The target is a response regulator receiver from Pelagibacterium.

Target sequence: MLQRKDAPLILVVEDEPLVRLDITLAMVDAGFSVIEVPDAEQAIELLETRGSIGLVFTDVELAGELNGFDLARTVKERWPHIPVLVTSGRAAPRADIADSFIPKPYDPNAVISQARALAA

Starting nanobody, numbered sequentially rather than by an antibody scheme: QVQLQESGGGLVQPGGSLRLSCAASGFTSGVLVIGWVRQAPGEGREWVSAIEYSSGTPYYADSVKGRFTIARDNVKNTLYLLMDSLKSDDTAVYYCARHVRDEANGPVIKLYWGQGTQVTVSS

Computed backbone of the complex, before any changes:
């Protein structure tokens, strides 16, 4: 049990309240730690100041100037070892932008399964 | 010390009503959301209804919209869930829950729950 202290910390970027609450609940139940931010700009700021984030889970449609595709591209460029999982109601992104994609509406268990696979 | 205590559960027939209550104590800051989470046998937990703490804006899962009403009494520090038109699918343990940003561990989200109260809807 002590060796699970390095379980991944997930950065969640989601603006729909009940969706965000349910995915955070599922992640915490699965043993992850979660930080929530409201937009891509704050996600980038956090990534610059915190070295322990193991996965980014982001919606594409975000408030602010940058969207979730912009965030995924930035993470791939600046933190290539941090996987990015993207969710959207629209078509999947190009493979070179995100490590995995889950269409909306999604099953939280599917997100957890992909997060476990990616955050190894 | 933080405590959440649920009450008001019980056995009720389909179409019946219940009112759940949750008394909270020991919280000082960082509360983002308060609400109700339920867990049916063999299922995961799911948020049923929530209130954004600062604004008071309520949210409801689609499965309960129009049947359940969340309300809070800030003077008594008590949260309620009024459940009408209950169905067998509503059978679950209901937990009062809080979504808190824990200042001691940075911005990491902490979830707090009570012990739960059983709601059983059967004919």
């Amino acid at each position: 049990m002590l060796q699970r202290k390095d379980a991944p910390l997930i950065l969640v970027v989601e603006d729909e309240p009940l969706v965000r609450l349910d995915i955070t609940l599922a992640m915490v139940d699965a043993g992850f730690s979660v930080i929530e931010v409201p937009d891509a700009e704050q996600a980038i700021e956090l990534l610059e100041t915190r070295g322990s984030i193991g996965l980014v889970f982001t919606d594409v449609e975000l408030a602010g100037e940058l969207n979730g595709f912009d965030l995924a591209r930035t993470v791939k460029e600046r933190w290539p070892h941090i996987p990015v999982l993207v969710t959207s109601g629209r078509a999947a992104p190009r493979a070179d932008i995100a490590d995995s994609f889950i269409p909306k509406p999604y099953d939280p268990n599917a997100v957890i399964s992909q997060a476990r696979a990616l955050a190894a | 010390q933080v405590q959440l205590q649920e009450s008001g559960g019980g056995l009720v027939q389909p179409g019946g009503s219940l009112r759940l209550s949750c008394a909270a104590s020991g919280f000082t800051s960082g509360v983002l959301v308060i609400g109700w989470v339920r867990q049916a046998p063999g299922e995961g937990r799911e948020w049923v209804s929530a209130i954004e703490y600062s604004s008071g804006t309520p949210y409801y899962a689609d499965s309960v919209k129009g049947r359940f009403t969340i309300a809070r009494d800030n003077v008594k520090n008590t949260l309620y869930l009024l459940m009408d038109s209950l169905k067998s699918d509503d059978t679950a343990v209901y937990y009062c829950a809080r979504h808190v940003r824990d200042e001691a561990n940075g911005p990491v989200i902490k979830l707090y729950w009570g012990q739960g109260t059983q709601v059983t809807v059967s004919s």

All structures and binding outcomes here were computed, not measured.

## Mutant 1: I109N

I109, in the nanobody's CDR3 loop, made a backbone-to-backbone hydrogen bond with target V34 and rested against target E36. With asparagine there, the mutant ranked far worse than the start, which remained the working design.

The model could not place it reliably on the target. Asparagine has the same backbone groups, so the likely loss was a nonpolar side chain that helped seat this stretch of loop.

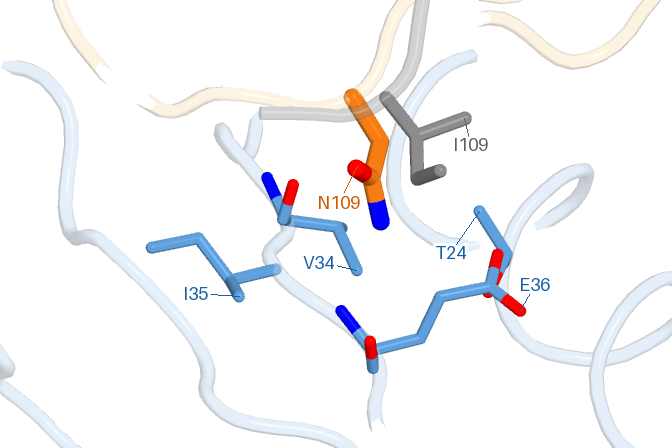
I109N beside target T24, V34, I35 and E36, with the old side chain in gray, the new one in orange and target residues in blue. Here and below, any dashes link polar atoms that lie close in one sampled model; some don't hold up in repeat predictions, and the text doesn't count them.

## Mutant 2: Y59Q

In CDR2, Y59 lay against the target's helical residues P17 and L18. The glutamine mutant was predicted to bind far worse and was dropped.

No dependable binding arrangement emerged. Proline and leucine offer a hydrocarbon surface, which probably suited a flat aromatic ring better than a flexible amide.

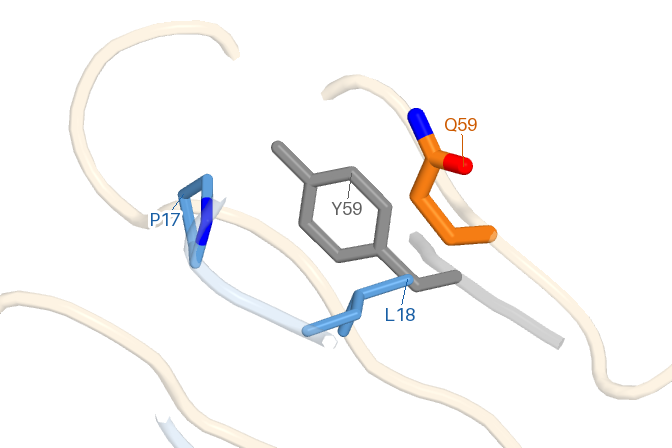
Y59Q with target P17 and L18.

## Mutant 3: I34D

This mutation put aspartate in place of CDR1 residue I34, which had no consistent contact with the target. It underperformed badly in silico, so isoleucine stayed.

The predicted complex was too uncertain for contacts to explain the loss. This position usually points into a nanobody's core, where a buried charge could disturb the fold.

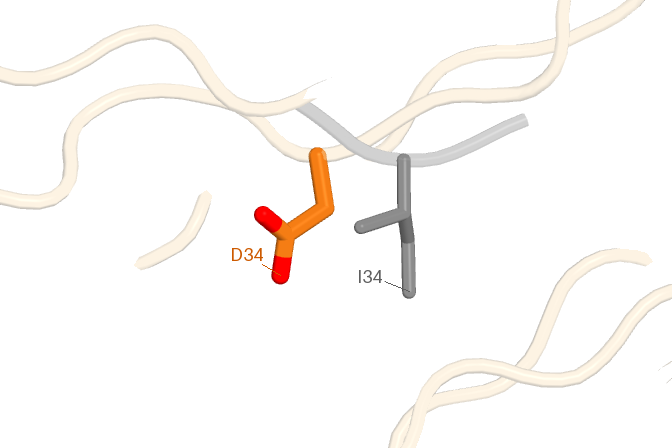
I34D, with no target residue near enough to be drawn.

## Mutant 4: I109K

Lysine was next to replace I109, the binder residue that paired with the backbone of target V34 and touched target E36. By the model, this mutant was far less likely to bind, and it was discarded.

A salt bridge to target E36 might have seemed plausible, but the model found no convincing complex. As with asparagine, giving up a branched, nonpolar side chain may have unsettled the backbone pairing.

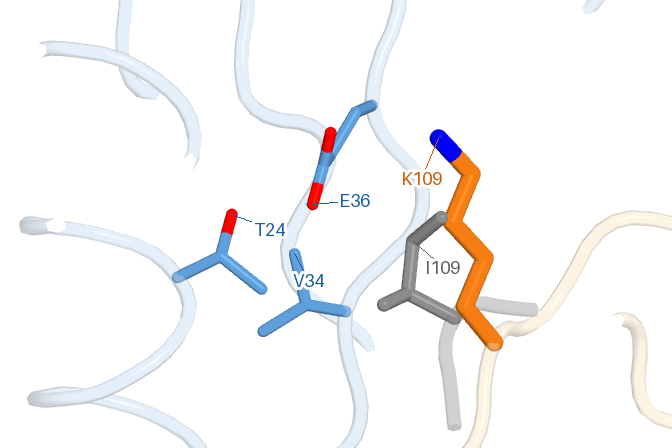
I109K with target T24, V34 and E36.

## Mutant 5: Y59R

Here arginine replaced the binder tyrosine that covered target P17 and L18. The result ranked far worse than the working design and was not kept.

Its position on the target was unresolved. Arginine is large, but its flexible, charged side chain was presumably a poor substitute for a ring on this nonpolar patch.

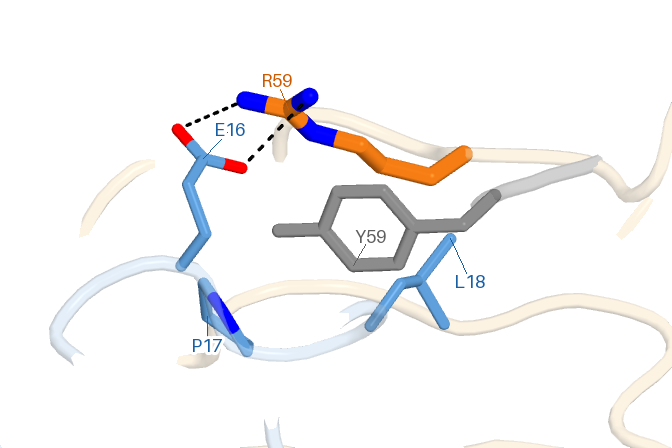
Y59R with target E16, P17 and L18.

## Mutant 6: A50W

A50, in CDR2, only grazed target L18 and L21. Swapping it for tryptophan made predicted binding far worse, and alanine was retained.

The model gave no trustworthy placement. A light contact need not mean there is room to spare, and the bulky indole probably could not fit between the nanobody and the target helix.

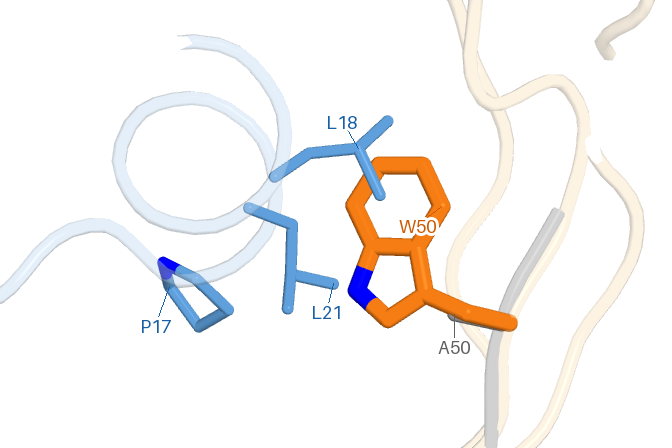
A50W laid onto the working design's pose, with target P17, L18 and L21.

## Mutant 7: V108L

CDR3 residue V108 sat against I35 on a target strand. Lengthening it to leucine gave a mutant that ranked worse, leaving the working design unchanged.

Leucine still touched target I35, so the contacts did not explain the difference. One possibility is that valine, which branches next to the backbone, better supported an extended conformation alongside the strand.

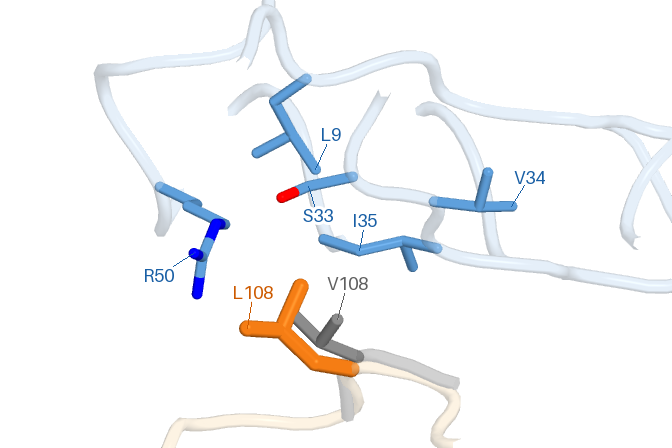
V108L with target L9, S33, V34, I35 and R50.

## Mutant 8: H99R

H99, in CDR3, nestled against target L21 and T24 and hydrogen-bonded to target E36. With arginine in its place, the nanobody was far less likely to bind, by the model, and the mutation was dropped.

There was no reliable complex to inspect. Although arginine could in principle pair with the glutamate, it may have been too long for a partly nonpolar site that accommodated a compact ring.

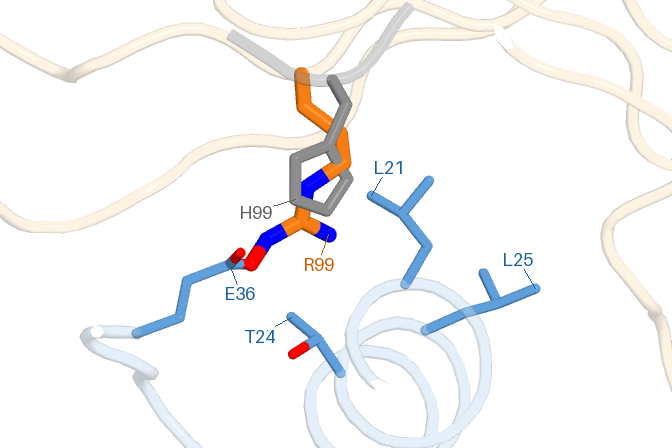
H99R with target L21, T24, L25 and E36.

## Mutant 9: H99Y

Tyrosine offered a different ring in place of binder H99, next to target L21, T24 and E36. This mutant underperformed the working design in silico, so histidine stayed.

Y99 kept the contacts with target L21 and T24 and hydrogen-bonded to the backbone of target L21 and L25, but the bond to E36 was gone. A ring seemed easier to accommodate than arginine, while histidine apparently best combined fit with a polar link to the glutamate.

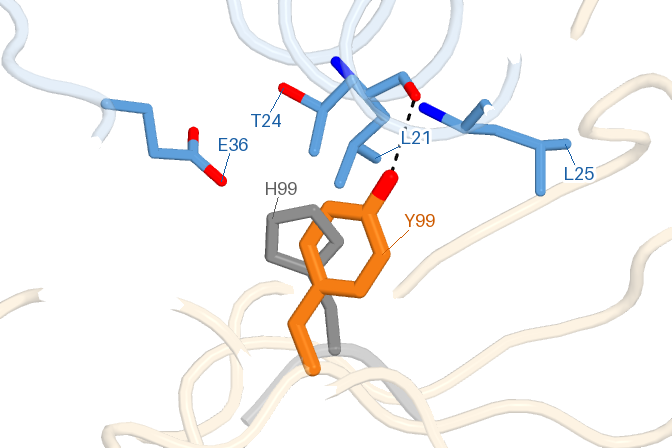
H99Y with target L21, T24, L25 and E36.

## Mutant 10: I109V

This mutation trimmed one carbon from binder I109, which bonded to the backbone of target V34 and leaned on target E36. The mutant was predicted to bind better and became the working design.

V109 preserved both interactions and also met target T24. Unlike asparagine and lysine, valine keeps isoleucine's nonpolar, beta-branched character, which suits strand pairing. Its smaller size may have let it settle more closely between the target's helix and strand.

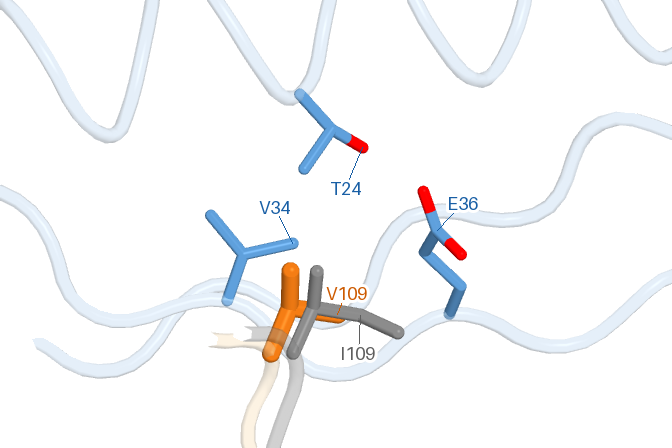
I109V with target T24, V34 and E36.

## Mutant 11: A50V

With I109V in place, valine replaced binder A50 and its faint contacts with target L18 and L21. The mutant ranked far worse than the working design and was set aside.

V50 made fuller contact with both leucines, and binder R45 regained a contact with target L25 seen in the starting design. Those gains did not account for the outcome. Together with the tryptophan result, it suggested that even modest bulk here interfered with how the helix sat.

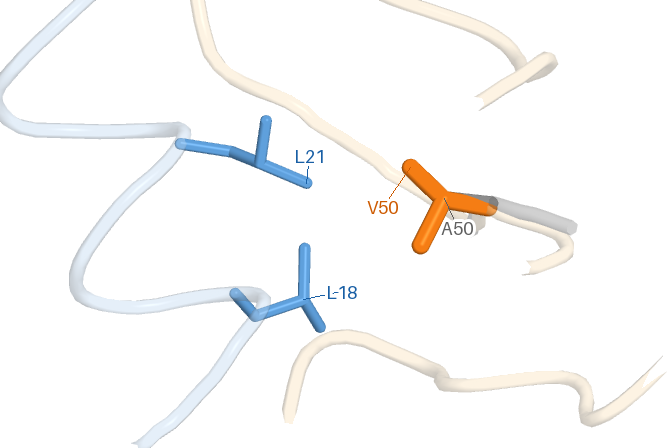
A50V with target L18 and L21.

## Mutant 12: Y59V

Valine brought a small nonpolar side chain to the spot where binder Y59 spanned target P17 and L18. Predicted binding was worse, and the working design kept its tyrosine.

V59 reached target L18 but lost P17. Elsewhere, binder R45 picked up target L25 and binder E52 formed a salt bridge with target R20, evidently without making up the difference. Given the steeper losses with glutamine and arginine, this position seemed to need a surface both nonpolar and broad.

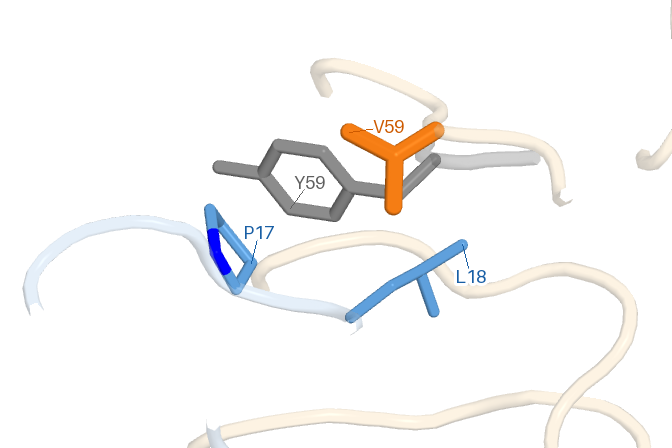
Y59V with target P17 and L18.

## Mutant 13: P107G

P107, in CDR3, pressed against target I35 and was changed to glycine. The mutant outperformed the working design in silico, and P107G was carried forward with I109V.

G107 only brushed target V34 and I35, so its own contacts did not explain the gain. Proline restricts the backbone, whereas glycine allows many conformations. That freedom may have helped neighboring residues align with the target strand.

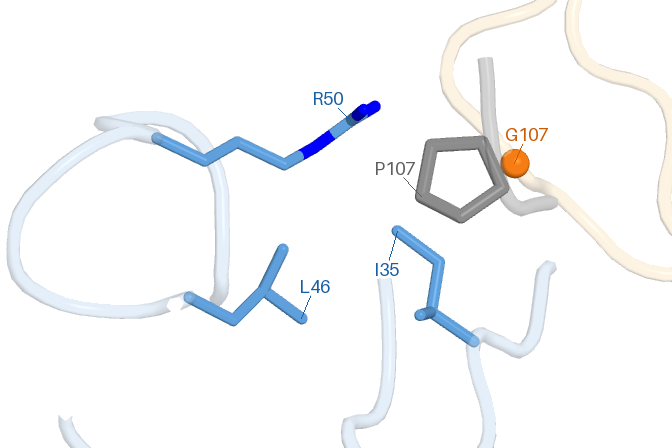
P107G with target I35, L46 and R50.

## Mutant 14: T28I

In the I109V+P107G working design, CDR1 residue T28 made no lasting contact with the target. The isoleucine mutant ranked about the same and was not adopted.

I28 did not engage the target either. The added nonpolar surface probably lay too far from the interface to matter.

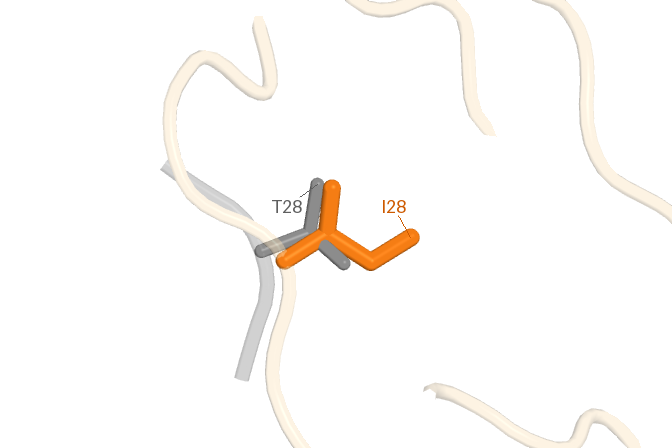
T28I, with no target residue close enough to show.

## Mutant 15: N105G

Glycine replaced CDR3 residue N105, which had only a glancing contact with target R50. Predicted binding was essentially unchanged, and asparagine stayed.

G105 kept a similarly marginal contact with that arginine, suggesting that the side chain contributed little. Any extra flexibility brought no evident benefit at this point in the loop.

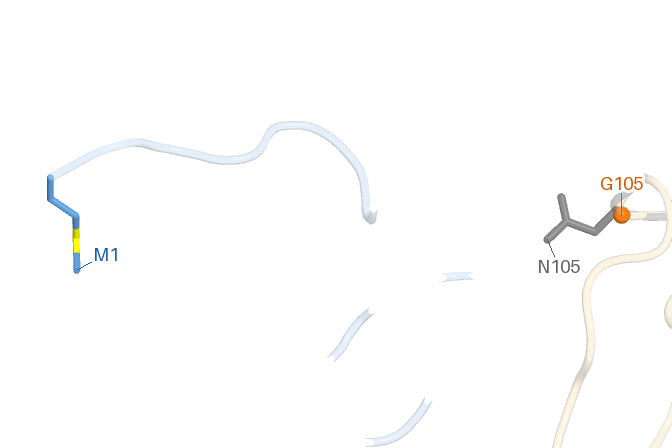
N105G with target M1.

## The final design

The best design was I109V+P107G, which ranked far better than the start and had a confidently predicted interface.

Final sequence: QVQLQESGGGLVQPGGSLRLSCAASGFTSGVLVIGWVRQAPGEGREWVSAIEYSSGTPYYADSVKGRFTIARDNVKNTLYLLMDSLKSDDTAVYYCARHVRDEANGGVVKLYWGQGTQVTVSS

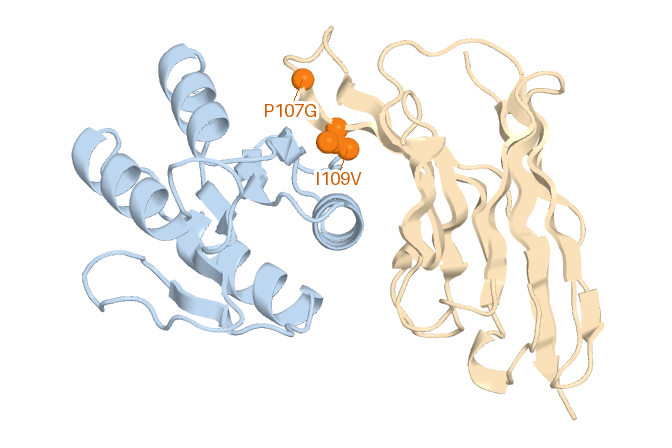
The whole final complex, with the target in pale blue, the binder in pale orange and the side chains that differ from the start as orange spheres.

## What the predictions favor

The predictions favored a binder that covered the nonpolar face of the target helix running through L18, L21 and L25. In the final design, framework residue W47 lay across target L21, D22 and L25, with hydrogen bonds to the first two. Binder V33 met target L21, while binder V37, R45, L111 and W113 gathered around target L25. Binder L111 also reached target V28, and R45 formed a salt bridge with target D29. These binder positions were never mutated, so their importance rests on the modelled structure alone.

Among the tested positions along that helix, the model preferred a broad aromatic at binder 59, over target P17 and L18, and a small alanine at 50. At 99 it preferred histidine, which touched the helix while hydrogen-bonding to target E36.

Along the target strand, it favored compact, beta-branched valines in CDR3: V108 against target I35, and V109 paired with the backbone of target V34. Glycine was preferred to proline at 107, and in the final complex the backbone of neighboring binder G106 hydrogen-bonded to target R50.

The predictions argued against extra bulk at binder 50, 99 or 108, flexible polar or charged side chains at 59 or 109, and a charge at the probably buried position 34. Added contacts alone were a poor guide, as both mutations that improved predicted binding made a side chain smaller.